Changing a minibinder against an Arthrobacter helicase-associated domain, one trial at a time

The target is a helicase-associated domain-containing protein from Arthrobacter.

Target sequence: MVDEATRTRARRADLSWKRHLEDLAAFHAHYGRTPSSIRPVNAGEERLARWWHRQLVAAGRQLLTAEQACLLDNLFSPNAMDDLAAC

Starting binder sequence: SRRRKEKIISLLREAIEDVKKLIEKGKNATKEEKQKTIRKIQKIIDEYEKLKKRGMIILDPDYLVEIMEAIALGINLEEALEILEAILNIMQ

Modelled complex:
Amino acid sequence: MVDEATRTRARRADLSWKRHLEDLAAFHAHYGRTPSSIRPVNAGEERLARWWHRQLVAAGRQLLTAEQACLLDNLFSPNAMDDLAAC
Amino acid sequence: SRRRKEKIISLLREAIEDVKKLIEKGKNATKEEKQKTIRKIQKIIDEYEKLKKRGMIILDPDYLVEIMEAIALGINLEEALEILEAILNIMQ
């Protein structure tokens, strides 16, 4: 049986992951581009770009949950609100 | 289309091998060697744009442009390699 501290850390990690995903979507909506680690406008963009890069690597190594992979795949879809809800 | 996806996969495999060689050479990599790899990544972008475009994050052309810039500058090549390998694994 997994103890309460472990469940709490997992929930916090999931919420943190989803906040980063929301930040990525907001960045793209605002700037019309993905964040850059090479020419960021500020440190926040650079951190977001590096987080995103880590998620792509994790996806390629099949380390993301099915929900995470689905959310990431549909983030910039023309019907993103409907597609994300289907995850 | 299936043929276009297979062409992208083939180009990705070639680009991955090219980047591995650039990493091995380090400072000895020539401008011509870097440009050869950059042209392969540009071909991947061109083939992707011929597909029916979706808003999927992993196939966003801006991301491949960043890899081309990393190669031109000779920085972040190991990260660029990891990302190209991840894209290949996802597409296969």
């Amino acid at each position: 049986m997994v103890d309460e501290a472990t469940r709490t850390r997992a929930r916090r990690a999931d919420l943190s992951w989803k906040r980063h995903l929301e930040d990525l979507a907001a960045f793209h909506a605002h700037y019309g581009r993905t964040p850059s680690s090479i020419r960021p406008v500020n440190a926040g963009e650079e951190r977001l770009a590096r987080w995103w890069h880590r998620q792509l690597v994790a996806a390629g190594r099949q380390l993301l949950t099915a929900e995470q992979a689905c959310l990431l795949d549909n983030l910039f879809s023309p019907n993103a609100m409907d597609d994300l809800a289907a995850c | 289309s299936r043929r276009r996806k297979e062409k992208i996969i083939s180009l990705l495999r070639e680009a991955i091998e090219d980047v591995k060689k650039l990493i091995e050479k380090g400072k000895n990599a020539t401008k011509e060697e870097k440009q050869k790899t950059i042209r392969k990544i540009q071909k991947i972008i061109d083939e992707y744009e011929k597909l029916k475009k979706r808003g999927m994050i992993i196939l966003d052309p801006d991301y491949l442009v960043e890899i081309m810039e990393a190669i031109a500058l000779g920085i972040n090549l190991e990260e660029a390699l990891e990302i190209l390998e991840a894209i290949l694994n996802i597409m296969q």

Every structure and every binding result described here was computed by a model; none was measured in a laboratory.

1. Trial 1 made two mutations in helix 4 of the binder, E82D and A86L. Together they appear to impair binding to the target, a plain predicted loss, so the starting design remained the best design so far. Binder E82 had formed a salt bridge with target R61, while A86 had only light contact with target L56, V57 and G60. The model could not place the double mutant reliably, so its new contacts are unknown. Aspartate keeps the negative charge on a shorter side chain and leucine is much bulkier than alanine, but this trial cannot say which change did the harm.

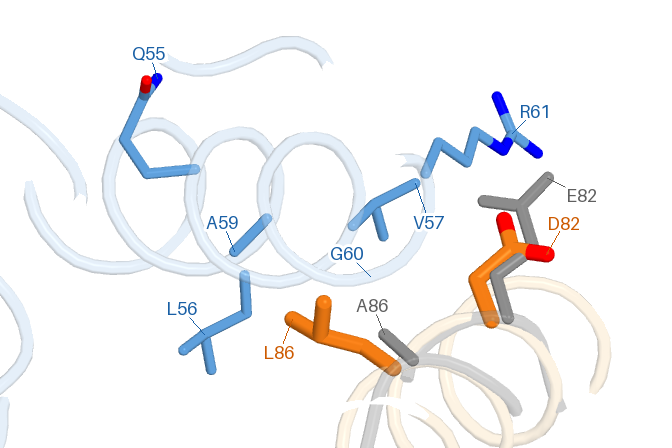
E82D and A86L laid onto the earlier design's pose, with the old side chains in gray, the new ones in orange and target residues including L56, V57, G60 and R61 in blue. Throughout, dashed lines are the polar contacts of just the one model drawn; only those that persist from model to model count as bonds in the text.

2. Trial 2 tested A86L alone, with E82 left as it was. Within the binder, the A86L change decreases its predicted affinity for the target, again by a plain margin, and it was not kept. The alanine had sat lightly near target L56, V57 and G60, and no dependable pose came back for the leucine. The likely reason is size: leucine needs room that a lightly touching alanine does not. A86L is therefore enough to cause a predicted loss without help from E82D, whose own effect stays unknown.

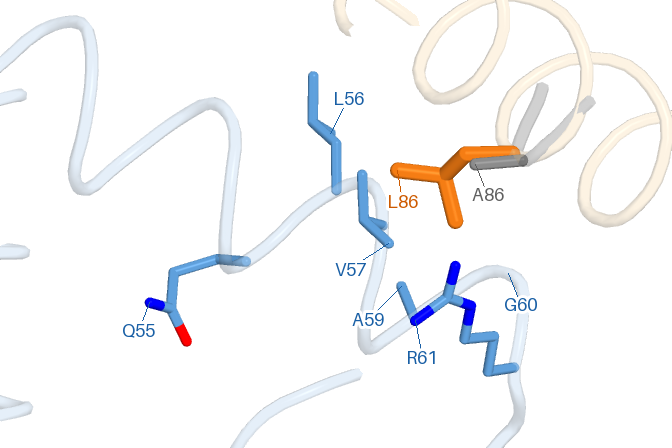
A86L laid onto the earlier design's pose, beside target residues including L56, V57 and G60.

3. Trial 3 put E69M into helix 3. When you put E69M into the binder, predicted affinity for the target falls, a plain loss, and E69 stayed in the best design so far. The glutamate had lain against target R39 and paired with it in a salt bridge. Methionine is of similar length but carries no charge, so it cannot replace that pairing, which probably explains the result. The variant's own pose was too uncertain to show what the methionine does instead.

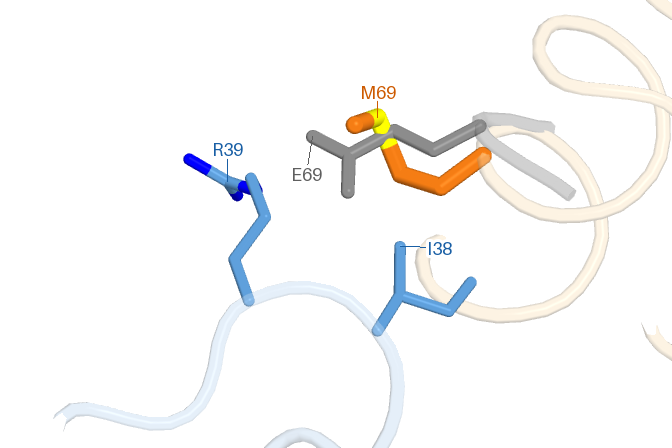
E69M, with target residues I38 and R39.

4. Trial 4 combined E66H and A70R, both in helix 3. The pair appears to impair binding to the target, by a plain predicted margin, and the best design so far did not change. Binder E66 had been busy: its side chain hydrogen-bonded to both the backbone and the side chain of target S37, and it rested against S36 and I38. A70 made only slight contact with I38. The mutant could not be placed with confidence. Histidine has a different shape and charge from glutamate and may not recover those hydrogen bonds, but the large, charged arginine could equally be at fault.

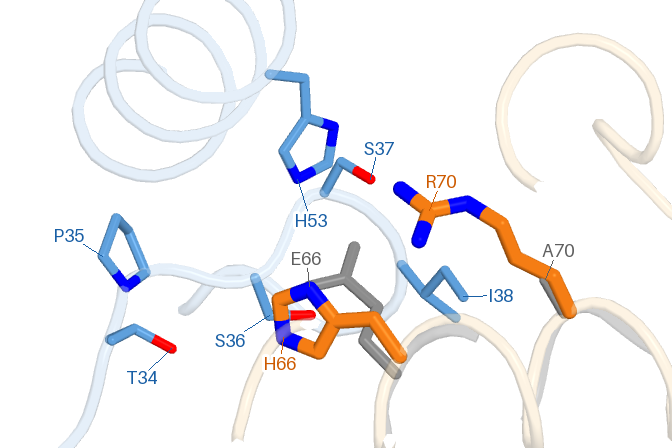
E66H and A70R laid onto the earlier design's pose, near target residues including S36, S37 and I38.

5. Trial 5 made Y63E and L73D, again both in helix 3. Within the binder, this pair of changes decreases its predicted affinity for the target, a plain loss, and neither was carried forward. The ring of binder Y63 had been set against target W52 and L56, and L73 had slight contact with I38. Both mutations put a negative charge where an aromatic or greasy side chain had met largely apolar neighbours, a poor exchange on general grounds. With no trustworthy pose for the variant, the blame cannot be divided between them.

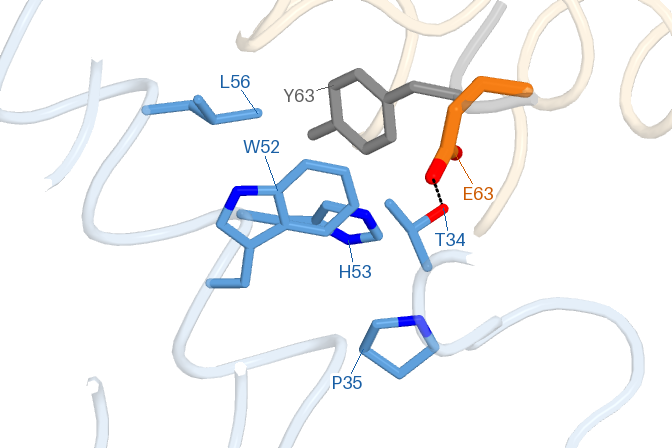
Y63E, with target residues including W52, H53 and L56.

6. Trial 6 changed one residue near the start of helix 3, D62A. When you put D62A into the binder, predicted affinity for the target rises, a plain gain, and the mutation was carried forward into a new best design so far. D62 had made only glancing contact with target G32, R33 and T34, whereas A62 sits against F76. Nearby, binder L59 gained contact with target D73, including a hydrogen bond from its backbone, while I57 let go of W52 and F76 and I58 let go of L56. A small apolar side chain probably suits the aromatic F76 better than a charged one.

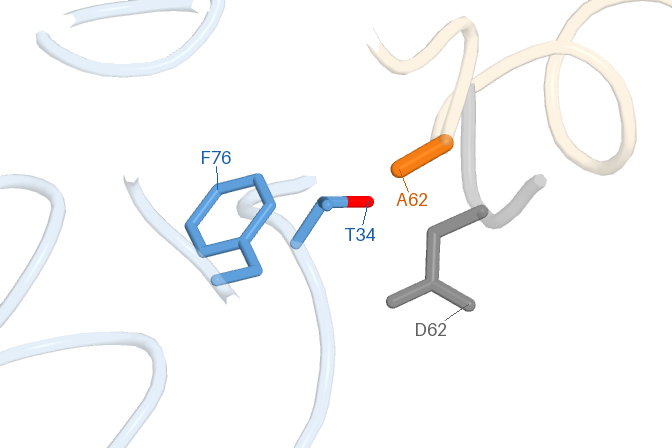
D62A, with the old binder laid onto the new pose, beside target residues T34 and F76.

7. Trial 7 returned to helix 4 with E82M. This mutation appears to impair binding to the target, and the predicted loss was large, so E82 was retained. In the best design so far the glutamate lay along target V57 and held a salt bridge with R61. Methionine might still touch the valine, but it offers the arginine nothing polar, and that mismatch is a plausible reason for the drop. The variant gave no reliable pose, so its actual contacts cannot be described.

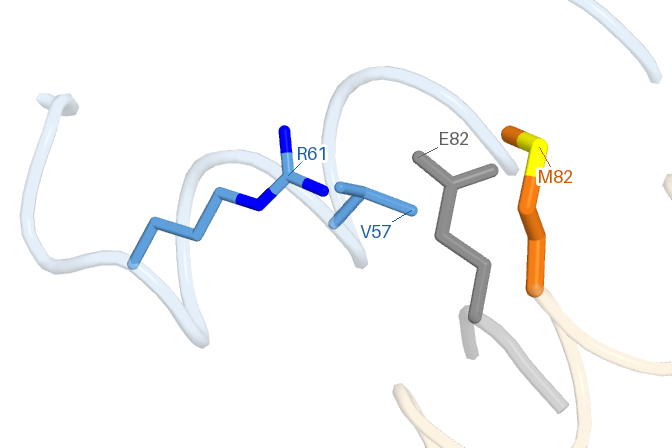
E82M, with target residues V57 and R61.

8. Trial 8 placed a proline in helix 3 through A70P. Within the binder, the A70P change decreases its predicted affinity for the target by a large margin, and it was dropped. A70 had offered the target little more than a light touch on I38, so lost contact at this one residue hardly accounts for the size of the effect. Proline lacks the backbone hydrogen that helices use for their internal bonding, and it probably disturbed the helix that carries much of the interface. The model found no dependable pose.

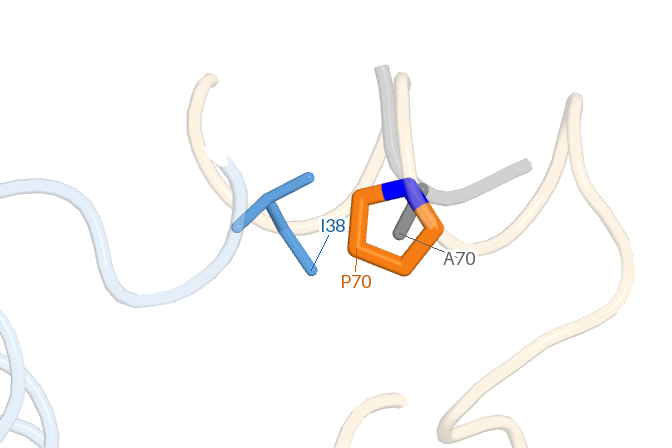
A70P, with target residue I38.

9. Trial 9 joined E69R in helix 3 to I90L in helix 4. When you put E69R and I90L into the binder, predicted affinity for the target falls sharply, and the best design so far stood. E69 had touched target I38 and R39 and formed its salt bridge with R39; I90 had lain against A59 and G60. Arginine at 69 sets a positive charge facing another positive charge, which is the likelier source of trouble, since isoleucine and leucine are so alike. The trial itself does not separate them, and no firm pose was returned.

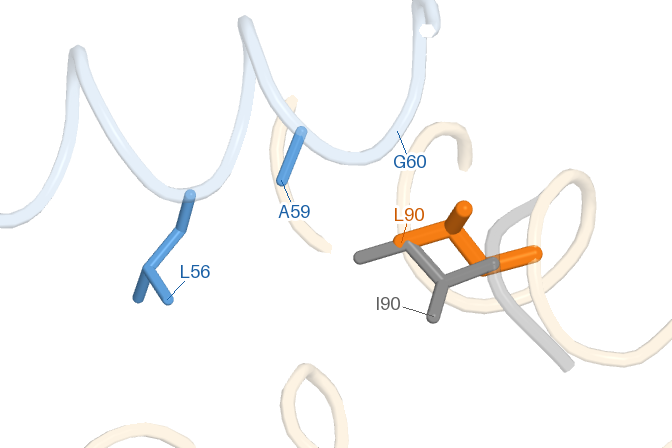
I90L, with target residues L56, A59 and G60.

10. Trial 10 removed a single hydroxyl group with Y63F. The mutation appears to have no effect on binding to the target, as far as the prediction can tell, and tyrosine stayed in the best design so far. Before and after, the ring at binder position 63 rested against target W52, H53 and L56. The one listed loss was elsewhere, the hydrogen bond from the backbone of binder L59 to target D73. Keeping the aromatic ring probably preserved most of what this position contributes.

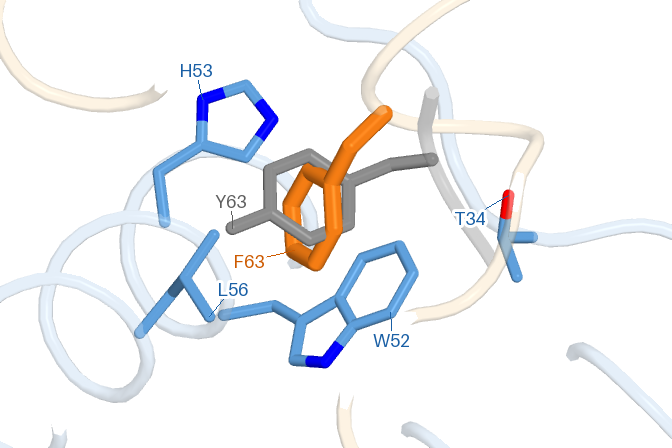
Y63F, with target residues including W52, H53 and L56.

11. Trial 11 made I58H at the beginning of helix 3. Within the binder, the I58H change does not alter its predicted affinity for the target to any clear degree, and it was not adopted. I58 had only brushed target A69 and D73. The histidine settled against D73, but neighbouring L59 gave up its own packing against that same residue. One contact was roughly traded for another, which fits the level result.

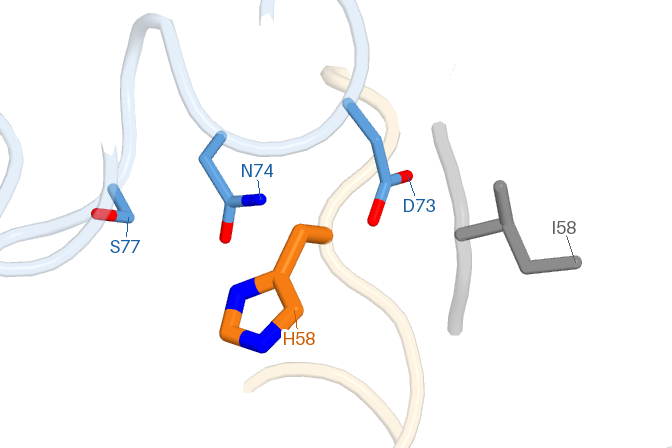
I58H, with the old binder laid onto the new pose, near target residues D73, N74 and S77.

12. Trial 12 paired E82N with I90L in helix 4. When you put E82N and I90L into the binder, predicted affinity for the target holds, and the best design so far was unchanged. N82 lost the salt bridge with target R61 and kept only a light touch on V57. L90 stayed against A59 and G60, just as I90 had. Binder A86 gained contact with L56, while L59 lost both its packing and its backbone hydrogen bond to D73. Asparagine is uncharged but still polar, which may be why it was tolerated here, although I90L could have masked a small cost.

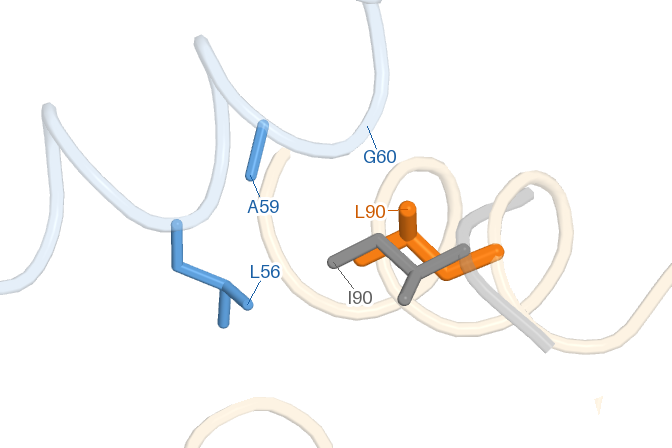
I90L, with target residues L56, A59 and G60.

13. Trial 13 enlarged the alanine gained earlier at position 62, with A62L. The mutation appears to impair binding to the target, a plain predicted loss, and A62 was kept. The alanine had sat against target F76; the leucine turned up against R33 and T34 instead, and L59 lost its packing against D73. Leucine is apolar too, so greasiness alone is not what this position needs. Its extra bulk probably shifted the contacts away from F76.

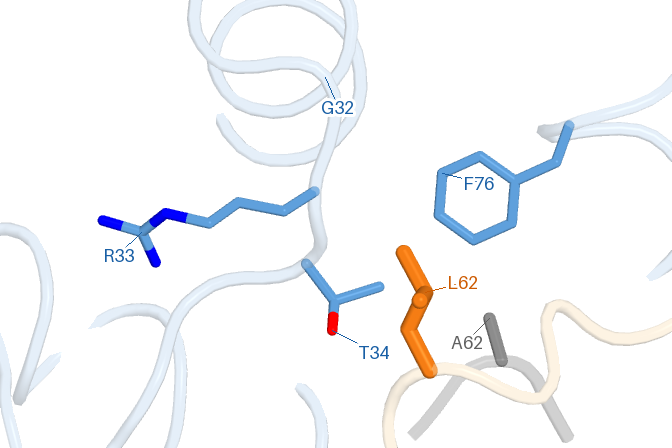
A62L, with target residues G32, R33, T34 and F76.

14. Trial 14 cut a helix 4 side chain back to a methyl group with E79A. Within the binder, the E79A change decreases its predicted affinity for the target, and by a large margin, so the glutamate stayed. E79 had formed a salt bridge with target R50 and a hydrogen bond with H53, and had packed against H53 as well. Alanine has neither the charge nor the polar atoms for any such bond, which probably explains the fall. The variant had no dependable pose.

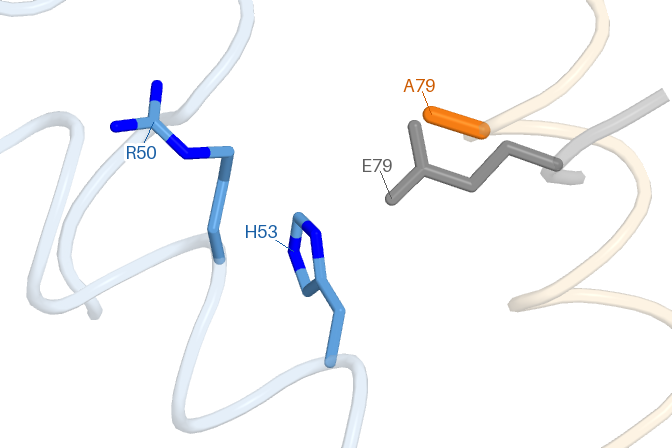
E79A, with target residues R50 and H53.

15. Trial 15 swapped one greasy residue of helix 4 for its close relative, I83L. When you put I83L into the binder, predicted affinity for the target rises, a plain gain, and the mutation joined D62A in the best design so far. I83 had packed against target H53 alone; L83 reaches both H53 and L56. Binder A86 also met L56, and D60 met W52, though L59 lost its packing and backbone hydrogen bond with D73. The differently branched leucine probably fills the space beside L56 better.

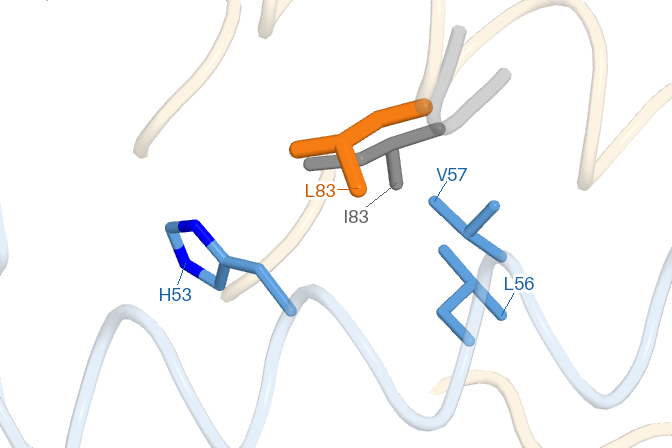
I83L, with target residues H53, L56 and V57.

16. Trial 16 went to a loop ahead of helix 3, with K52P. The mutation appears to impair binding to the target, a plain predicted loss, and K52 remained. Neither the lysine nor the proline had a steady contact with the target, so any effect must be indirect. Elsewhere, the Y63 side chain lost a hydrogen bond to the backbone of target W52, E69 came away from I38 and L83 from L56, while A86 gained V57. Proline's rigidity may have shifted the loop and what follows it.

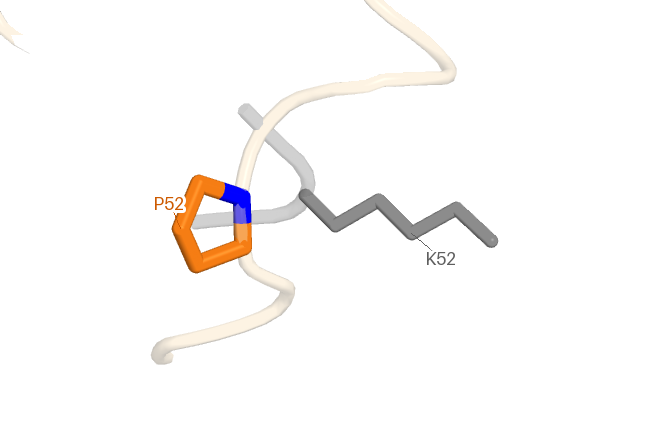
K52P, where no target residue is close enough to be drawn.

17. Trial 17 combined A62E in helix 3 with A86R in helix 4. Within the binder, this pair of changes decreases its predicted affinity for the target by a large margin, and both were discarded. In the best design so far A62 lay against target T34 and W52, and A86 against L56. Each small apolar residue gave way to a long charged one, likely a poor match for such neighbours. The variant had no reliable pose, and the two effects cannot be told apart.

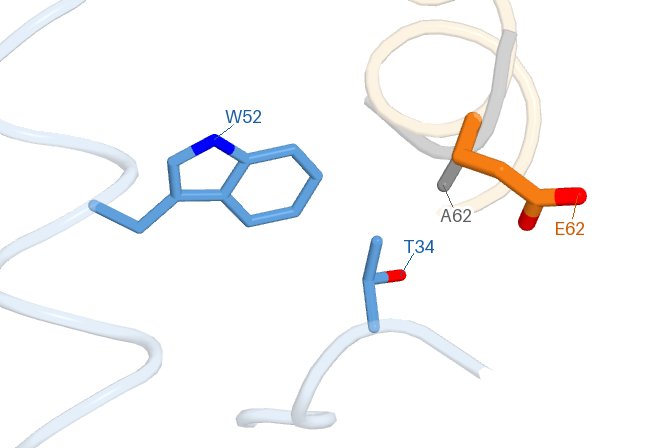
A62E laid onto the earlier design's pose, with target residues T34 and W52.

18. Trial 18 paired S10E in helix 1 with D60A in helix 3. When you put S10E and D60A into the binder, predicted affinity for the target rises by a large margin, and both were carried forward into a new best design so far. Position 10 had no steady target contact with either residue. D60 had lain against target W52, a contact A60 does not make. Binder L59 gained L72, while E66 lost a hydrogen bond to S36. Removing a charge beside the largely apolar tryptophan may have helped, but the contacts do not fully explain so large a gain, nor show how much S10E contributed.

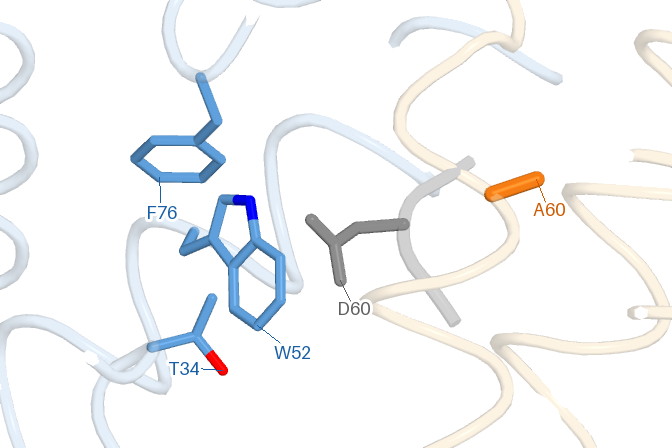
D60A, with target residues T34, W52 and F76.

19. Trial 19 made I75S, in the loop between helices 3 and 4, together with E79H in helix 4. The pair appears to have no effect on binding to the target in the prediction, and neither mutation was adopted. S75 lost the contact that I75 had made with target I38. H79 gave up the salt bridge with R50 but kept both the hydrogen bond and the packing with H53. That surviving polar contact may be why the change was tolerated, though the two mutations were not tested apart.

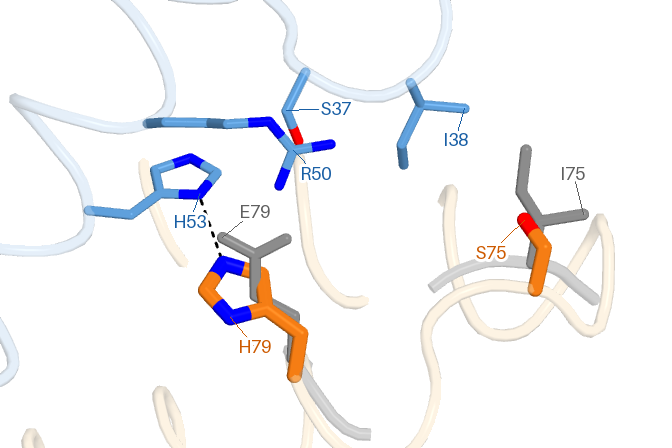
E79H and I75S, with target residues S37, I38, R50 and H53.

The best design overall is the one from trial 18, which carries D62A, I83L, S10E and D60A. It is predicted to bind far better than the starting design.

Final binder sequence: SRRRKEKIIELLREAIEDVKKLIEKGKNATKEEKQKTIRKIQKIIDEYEKLKKRGMIILAPAYLVEIMEAIALGINLEEALELLEAILNIMQ

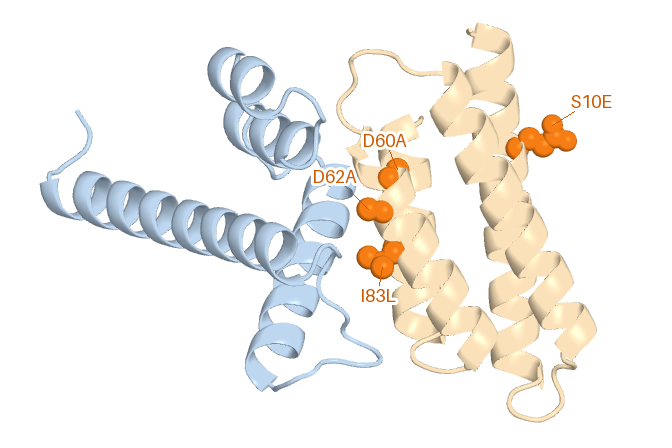
The whole final complex, with the target in pale blue, the binder in pale orange and the side chains that differ from the start as orange spheres.

What the predictions favor is a binder that meets this target with two helices, each mixing greasy and charged positions. On helix 3, position 63 wants an aromatic ring against target W52, H53 and L56; phenylalanine did as well as tyrosine. Position 62 wants to be small and apolar: alanine beat both aspartate and leucine. Position 69 wants a negative charge for R39, since methionine lost ground and arginine, tested alongside I90L, did worse still. E66, with its hydrogen bond to the backbone of S37, is best kept, though its one replacement was tested together with A70R. Alanine at 60 came with a large gain, but it shares the credit with S10E.

On helix 4, leucine at 83 is favored over isoleucine for reaching both H53 and L56. Position 79 needs a polar side chain that can hydrogen-bond to H53; glutamate also pairs with R50, and histidine seemed acceptable in a double mutant, while alanine was costly. Position 82 should stay polar near V57 and R61: methionine was costly, while asparagine held level beside I90L, so the salt bridge itself may not be essential. Position 86 should stay small, because leucine alone was harmful. At 90, either isoleucine or leucine appears to serve against A59 and G60.

The predictions advise against proline at 70 within helix 3 and at 52 in the loop before it, against bulk at positions 62 and 86, and against losing the charge that faces R39. Position 58 seems more forgiving, since histidine there changed little.